An arginine, with its long, positively charged side chain, stands among the methionines on one helical face of a Pseudomonadota ubiquinol-cytochrome C chaperone. That face is the target of a 74-residue minibinder. Every structure and every effect on binding here is computed by a prediction model, not measured.

Target sequence: MTEDLTPDPKDTAERIIAIFVDDRLKALPLPEGFWEDDYVLGFLMCGAVMLTEARHGDELEQLAAADATFEALGEMSGKGAEAMKDRVGELQNSGSLVYLDAMKMADKLVRFISGVTMAALDPVVLKAREQALGMFADGSLDPEVVPEDAAVRGVLVNHLFTDVVKERFKIEADA

Starting binder: SKTLEEKIEETLKDIDRKVAAAPGLPESIVRRAEEVKEEVKAFKKEEDTEESRMRLAFLHMDFKLEYLQNLPLN

Folding the sequences together gives this model.
């Protein structure tokens, strides 16, 4: 296992994006327009760039983490890195409020994952923690299997990405 | 774990490095970077506590997000 030693930043970005798209969302086939959507791209850009930079530390410039993210998006979407960069550039240059809002939402998640103590005081995080604790209390989650912070992260991903994207694309929830 | 003083120096260095790495960065963001650096330097007057270290981390992350939002992509 060499992942811990010298992972390629593109592979790191791809794994992060896959958590949101493949593991959590599970909307196959992905709806038309998914890889061009303002919210999807804002959330994934912020989440993947920030977490890839954090994973690789001082050795990786944020600009290089952004390049790695475009490569990952290009491969996963099948559109190529340049097309993804052009689309993100359009959203950025136009000042898309949805794109910027999605980045702010992903930023809340990133701060919580990074262990910044004050991030846990954000009203969105506090609400997610209340819901997670309720799930332990009603037996939906087993505290012997799922650590509390992991449950909070899962609820946050649902609130900030999964549920938002499903509503935007009218994807019906699984049972 | 790193002290507040060490985190301050790392933060200032990171901001300078980021600005230097993106020569096409809008002038408003370059000015914002200077404003953020002054706020970071002000932490030198703060007591070294978990709270002050976390507030510094928040300020640094605020800048990282603003930088990402304004990268010269074209």
């Amino acid at each position: 296992m060499t992942e811990d030693l010298t992972p390629d930043p593109k592979d790191t970005a791809e794994r992060i994006i896959a958590i949101f798209v493949d593991d959590r969302l599970k909307a196959l086939p992905l709806p038309e327009g998914f890889w061009e959507d303002d919210y999807v791209l804002g959330f994934l850009m912020c989440g993947a760039v920030m977490l890839t930079e954090a994973r690789h530390g001082d050795e990786l410039e944020q600009l290089a983490a952004a390049d790695a993210t475009f490569e990952a998006l290009g491969e996963m979407s099948g559109k190529g890195a340049e097309a993804m960069k052009d689309r993100v550039g359009e959203l950025q240059n136009s000042g898309s409020l949805v794109y910027l809002d999605a980045m702010k939402m992903a930023d809340k998640l990133v701060r919580f994952i990074s262990g910044v103590t004050m991030a846990a005081l954000d009203p969105v995080v506090l609400k997610a923690r209340e819901q997670a604790l309720g799930m332990f209390a009603d037996g939906s989650l087993d505290p012997e299997v799922v650590p509390e912070d992991a449950a909070v992260r899962g609820v946050l991903v649902n609130h900030l990405f999964t549920d938002v994207v499903k509503e935007r694309f009218k994807i019906e929830a699984d049972a | 774990s790193k002290t507040l003083e060490e985190k301050i120096e790392e933060t200032l260095k990171d901001i300078d490095r980021k600005v230097a790495a993106a020569p096409g960065l809008p002038e408003s963001i370059v000015r914002r970077a200077e404003e953020v650096k002054e706020e970071v330097k002000a932490f030198k007057k703060e007591e070294d506590t978990e709270e002050s270290r976390m507030r510094l981390a928040f300020l640094h992350m605020d800048f990282k997000l603003e930088y990402l939002q304004n990268l010269p992509l074209n």

The binder meets the target with its first and third helices and its tail. Each step mutates the running best, initially the starting binder.

## Step 1: Third helix and tail

Would I regret ordering F58L+M61F+Y67D+L73Y? Binder F58 and M61 touch target R111, and binder Y67 touches target Q62. The tail's L73 sits against target F70, K85, V88 and G89.

Prediction: Probably, as modelled binding gets far worse. The model cannot place the variant reliably, so no single mutation can be blamed.

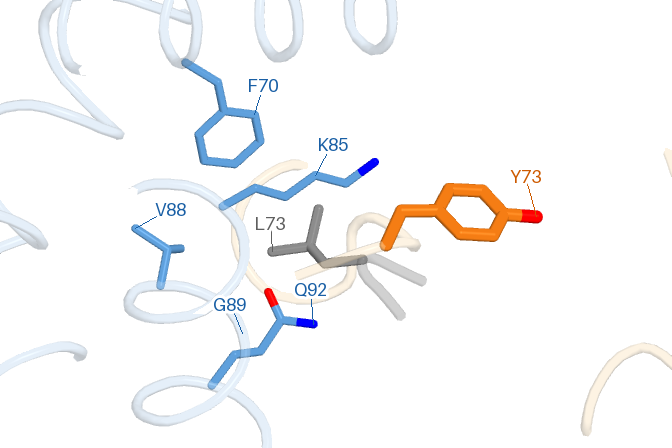
L73Y near target F70, K85 and V88, overlaid on the earlier pose, with the old side chain gray, the new one orange and target residues blue. Each close-up shows one of several predicted models, with close polar atoms joined by dashes; a bond that most other predictions lack is treated as absent in the text.

## Step 2: Positions 54, 62, 71 and 73

Is M54Q+D62A+L71F+L73V predicted to bind worse? Binder M54 lies along target V116, T117 and M118, while D62 forms a salt bridge with target R111. Binder L71 touches target L63, and L73 occupies its hydrophobic pocket.

Prediction: Yes, far worse. Q54 hydrogen-bonds to the target's T117 backbone and F71 reaches target A66, but A62 loses the salt bridge and V73 loses target V88. Those losses may outweigh the gains.

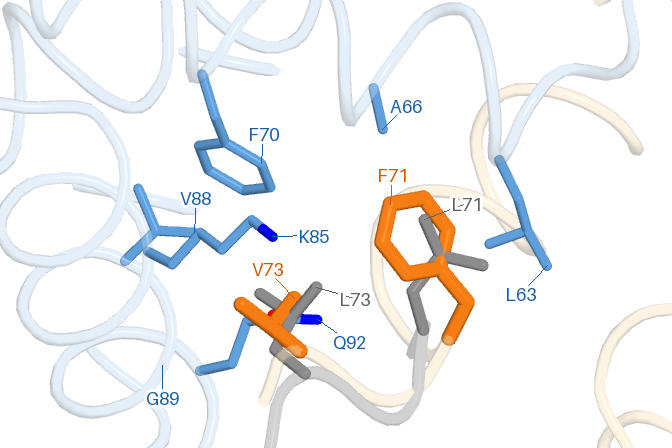
L73V and L71F beside target L63, A66, F70 and V88.

## Step 3: Four scattered positions

Does A21L+R55V+L68E+L73H gain or lose predicted affinity? Binder A21 grazes target L63, R55 touches target M118, and L73 is in the pocket. Binder L68 nestles among target M45, C46, V49 and M103.

Prediction: It loses a great deal, and no dependable pose emerges. Burying glutamate's charge in that oily patch is one plausible cause.

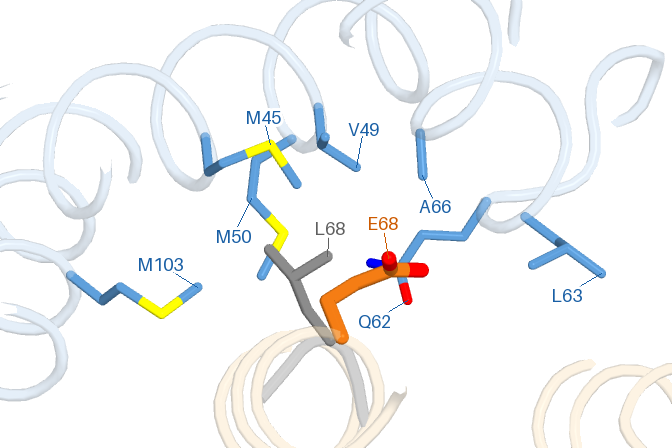
L68E overlaid on the earlier pose, near target M45, V49 and M103.

## Step 4: Two aspartates and a serine

What does K18I+M54D+F58D+L73S do to computed affinity? Binder K18 pairs with target E53, M54 and F58 cover the stretch around target V116 and M118, and L73 lines the pocket.

Prediction: It lowers it. D54 hydrogen-bonds to target T117 and D58 pairs with target R111, but the E53 salt bridge disappears and S73 leaves the pocket. The new polar contacts apparently cannot cover the losses. The starting binder remains the running best.

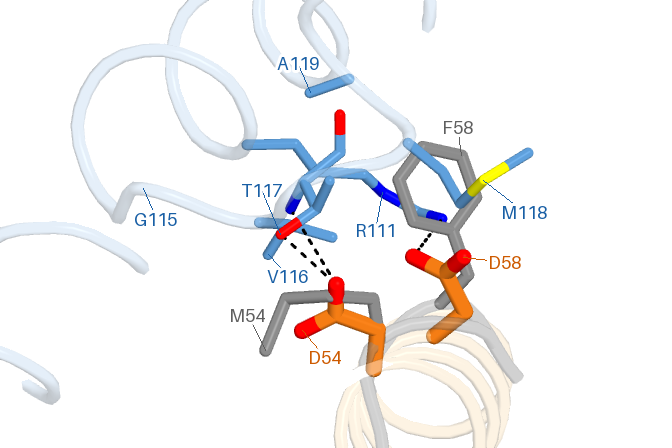
F58D and M54D beside target R111, V116, T117 and M118.

## Step 5: Positions 21 and 54

Is A21M+M54Q an order I'd regret? Binder A21 only brushes target L63, and M54 rests on target V116, T117 and M118.

Prediction: No, modelled binding improves, and both mutations carry forward. M21 reaches target E61. Q54 keeps methionine's packing and adds hydrogen bonds to target T117 and the M118 backbone. An amide likely suits this exposed backbone, though either mutation could supply the gain.

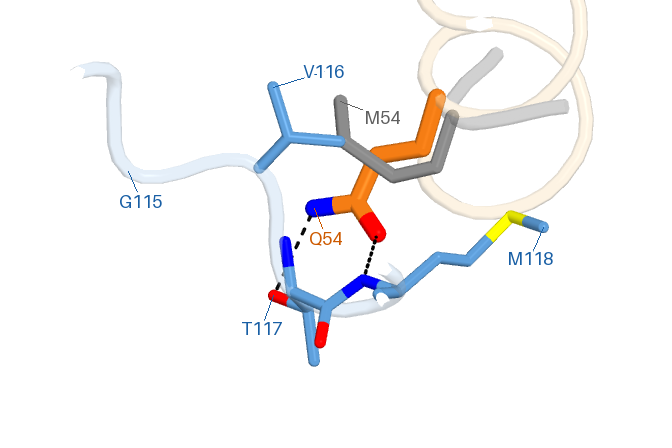
M54Q against target V116, T117 and M118.

## Step 6: Positions 45 and 58

Is K45E+F58Q expected to bind worse? Binder K45 makes no lasting contact, whereas F58 touches target R111, V116, M118 and A119.

Prediction: No, about equally, so the running best stands. Of those partners, Q58 keeps only M118. The ring seems less essential than it looks, though the contacts do not explain why.

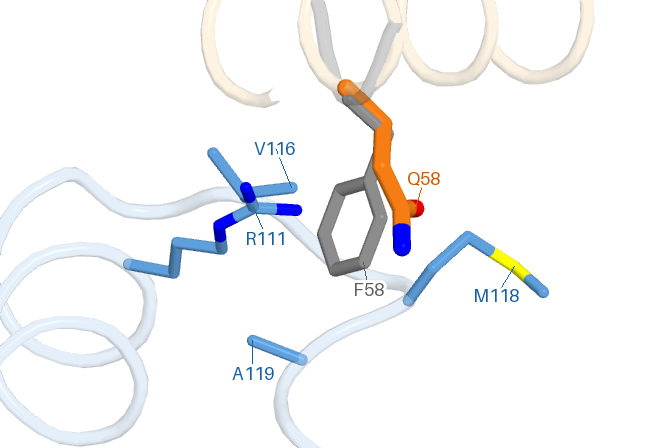
F58Q near target R111, V116, M118 and A119.

## Step 7: Methionine at 54

Does R17K+I29N+E51D+Q54M gain or lose predicted affinity against the running best? Binder R17 pairs with target E61, I29 and E51 make no lasting contact, and Q54 hydrogen-bonds to target T117 and M118.

Prediction: It loses some. K17 preserves the salt bridge, while M54 gives up the hydrogen bonds and the contact with target V116. That supports a polar residue at 54 without isolating its effect.

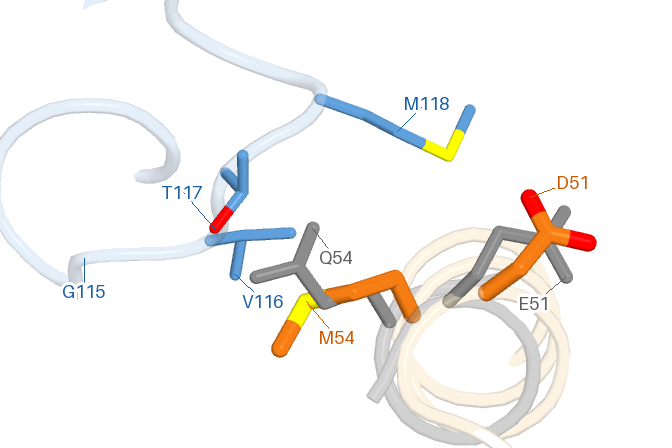
Q54M and E51D, with target V116, T117 and M118.

## Step 8: The end of the third helix

How does L68M+Q69L+L71V affect modelled affinity? Binder L68 sits among target V49, M50 and M103, and Q69 touches target L100 and M103. The L71 backbone hydrogen-bonds to target Q92.

Prediction: It lowers it sharply, leaving no trustworthy pose. All three replacements are hydrophobic, so shape may matter here as well as oiliness.

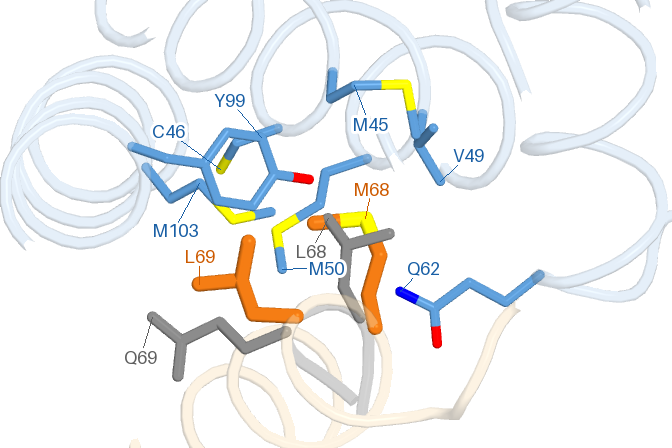
L68M and Q69L overlaid on the earlier pose, near target V49, M50 and M103.

## Step 9: Phenylalanine in the tail

Would I regret ordering I29M+R53K+N70S+L73F? Binder I29 and R53 have no lasting contacts, N70 grazes target Q92, and L73 touches target F70, K85, V88 and G89.

Prediction: No, computed binding improves, and all four mutations join the running best. F73 keeps target F70, K85 and V88 and adds M45, A66 and Q92. The backbones of binder L68 and Q69 also hydrogen-bond to Q92. A better-filled pocket is the likeliest reason, since the other mutated side chains add no contacts.

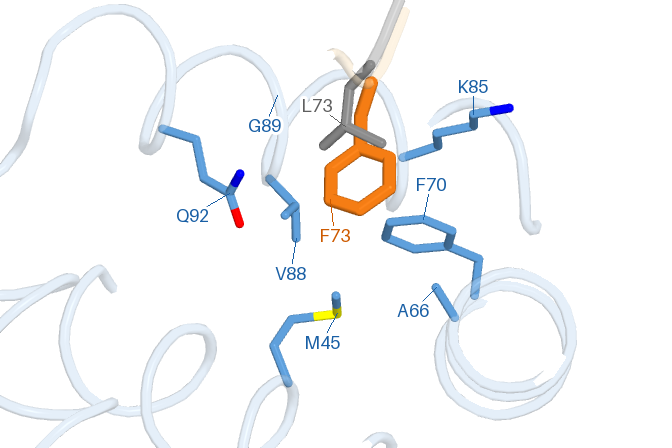
L73F among target M45, A66, F70, K85, V88 and Q92.

## Step 10: Positions 22, 62 and 73

Is A22K+D62G+F73V predicted to bind worse? Binder A22 skims target L63, D62 pairs with target R111, and F73 fills the pocket.

Prediction: Yes, far worse. K22 settles against L63, but G62 loses the salt bridge and V73 hardly reaches the pocket walls. As in step 2, these two losses come together, so their costs cannot be separated.

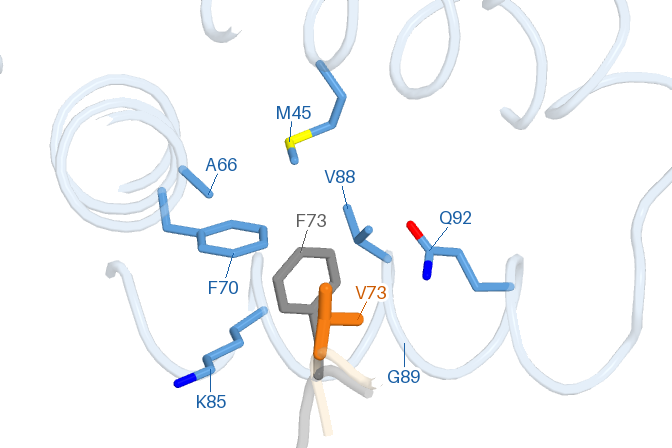
F73V near target F70, K85, V88 and G89.

## Step 11: Positions 17, 22 and 65

Does R17G+A22I+L65H gain or lose computed affinity? Binder R17 pairs with target E61, A22 skims target L63, and L65 touches target M50, M103 and D107.

Prediction: It loses heavily. I22 meets L63, but G17 loses its partner and H65 keeps only D107. Histidine probably suits the methionines poorly, and glycine may also loosen the first helix.

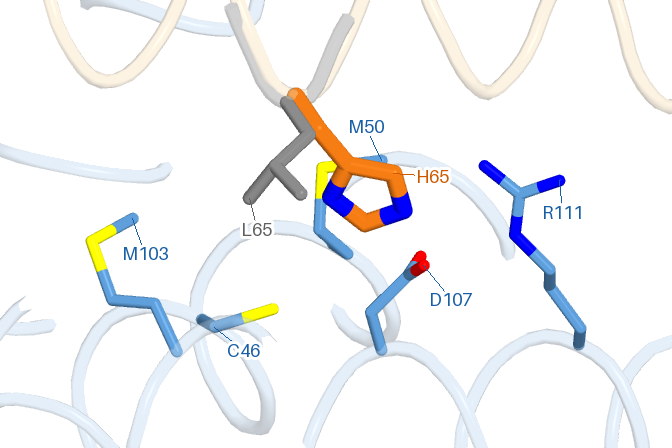
L65H near target M50, M103 and D107.

## Step 12: Moving the leucines

What does M61K+K64L+L68N+F73L do to predicted affinity? Binder M61 touches target V110 and R111, and K64 touches target M50. Binder L68 and F73 occupy their hydrophobic sites.

Prediction: It lowers it greatly, and the pose becomes uncertain. Leucine at 73 was tolerated earlier, so likelier suspects include a lysine beside target R111 and a polar asparagine at 68.

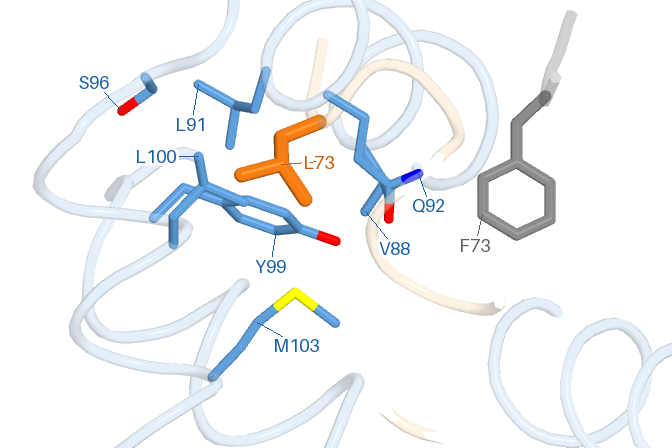
F73L overlaid on the earlier pose, with target V88, L91, Q92 and L100.

## Step 13: Three rings and a glutamate

Is D62Y+L68H+L71F+F73E an order I'd regret? Binder D62 pairs with target R111, L68 contacts target V49 and nearby methionines, L71 touches target L63, and F73 fills the pocket.

Prediction: Probably, since modelled binding gets far worse and no convincing pose remains. Removing a salt bridge while making two hydrophobic anchors polar could account for it.

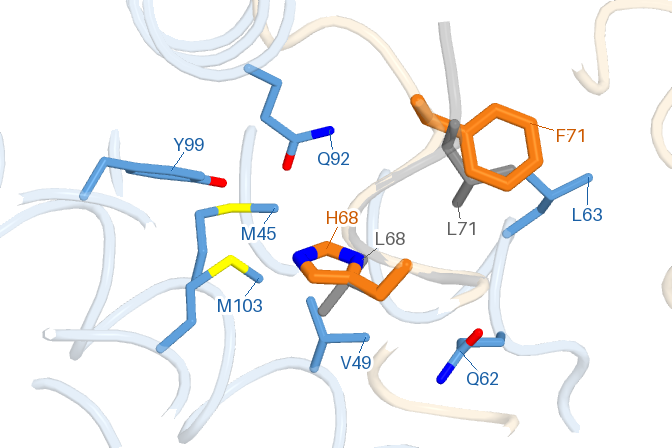
L68H and L71F overlaid on the earlier pose, near target V49, L63 and M103.

## Step 14: Tyrosine in the tail

Is K18A+Q54M+F73Y expected to bind worse? Binder K18 pairs with target E53, Q54 hydrogen-bonds to the target's T117 backbone, and F73 sits against target F70 and V88.

Prediction: Yes, far worse, with no reliable placement. Tyrosine's hydroxyl may fit the pocket badly, as step 1 also hints, but the other mutations remove polar partners too.

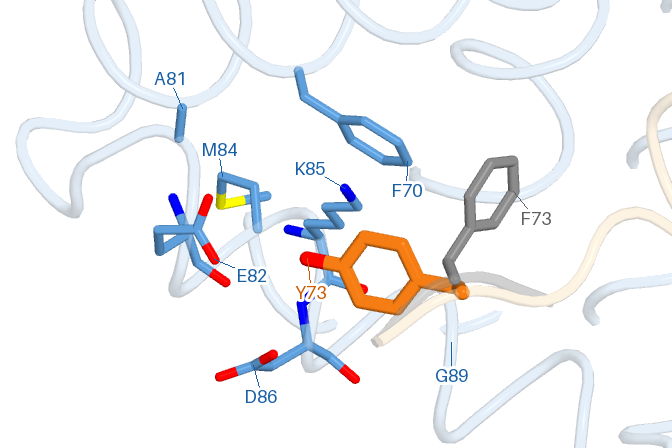
F73Y overlaid on the earlier pose, near target F70, M84 and K85.

## Step 15: Positions 69 and 74

Does Q69V+N74E gain or lose predicted affinity? Binder Q69 touches target L100 and M103, and its backbone hydrogen-bonds to target Q92. Binder N74 grazes target D86.

Prediction: It loses some. V69 keeps the same partners and E74 merely brushes target K85, so the contacts leave the drop unexplained. The running best is still that of step 9.

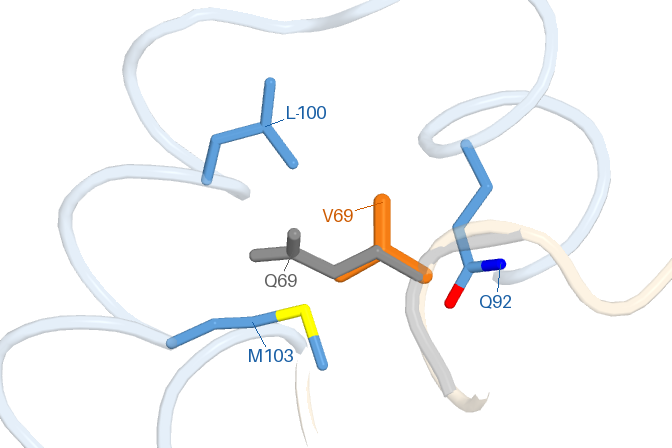
Q69V beside target Q92, L100 and M103.

## Step 16: Along the third helix

How does Q54D+M61F+Y67R affect computed affinity? Binder Q54 lies along target V116, T117 and M118, M61 touches target V110 and R111, and Y67 rests on target Q62.

Prediction: It raises it, and all three mutations are kept. D54 hydrogen-bonds to the target's M118 backbone, and F61 spans target M50, R111 and S114. R67 hydrogen-bonds to target Q62 and takes over the salt bridge with target E61 from binder R17. Both broader packing and charge matching may contribute. D54 and F61 each appeared in a losing variant, so a failed combination need not condemn every member.

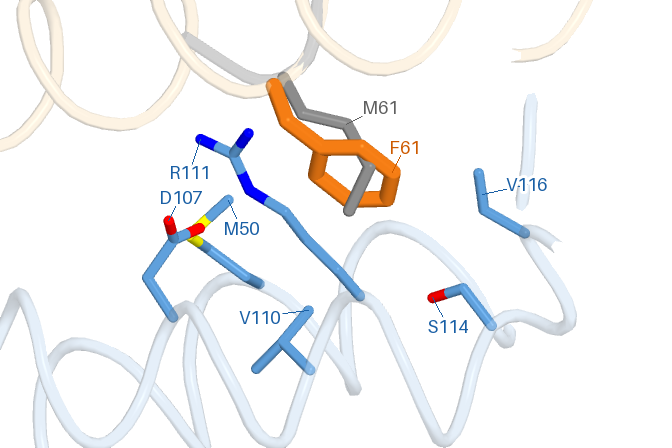
M61F among target M50, V110, R111 and S114.

## What this target wants

The best design overall comes from step 16. It has a confidently modelled interface and is predicted to bind far better than the start.

Final binder: SKTLEEKIEETLKDIDRKVAMAPGLPESMVRRAEEVKEEVKAFKKEEDTEESKDRLAFLHFDFKLERLQSLPFN

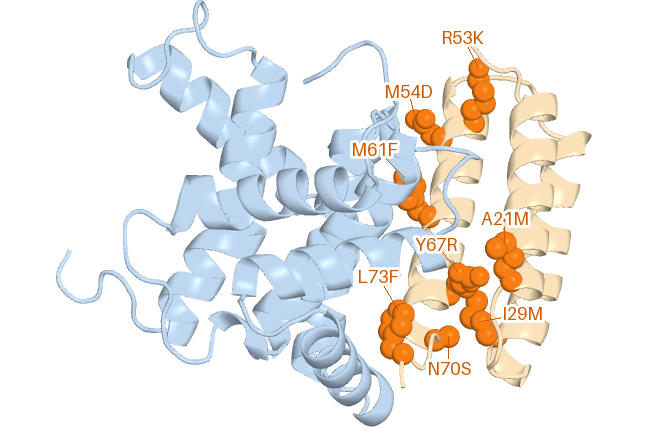
The final complex, with the target pale blue, the binder pale orange and side chains that differ from the start as orange spheres.

The predictions favor a hydrophobic center. That means phenylalanine at binder position 73 for the pocket around target F70 and V88, and leucines at 65 and 68 near target M103. Phenylalanine at 61 fits beside target M50, while the ring at 58 appears negotiable.

Around that center, they favor matched polar groups: binder D62 facing target R111, K18 facing target E53, and R67 and R17 near target E61. Glutamine or aspartate at binder position 54 can hydrogen-bond to the target backbone at T117 or M118.

They argue against small or polar residues at 73, including tyrosine, against replacing L65, L68 or Q69, and against giving up the salt bridges of K18 and D62. Because every step combines mutations, each preference remains an inference.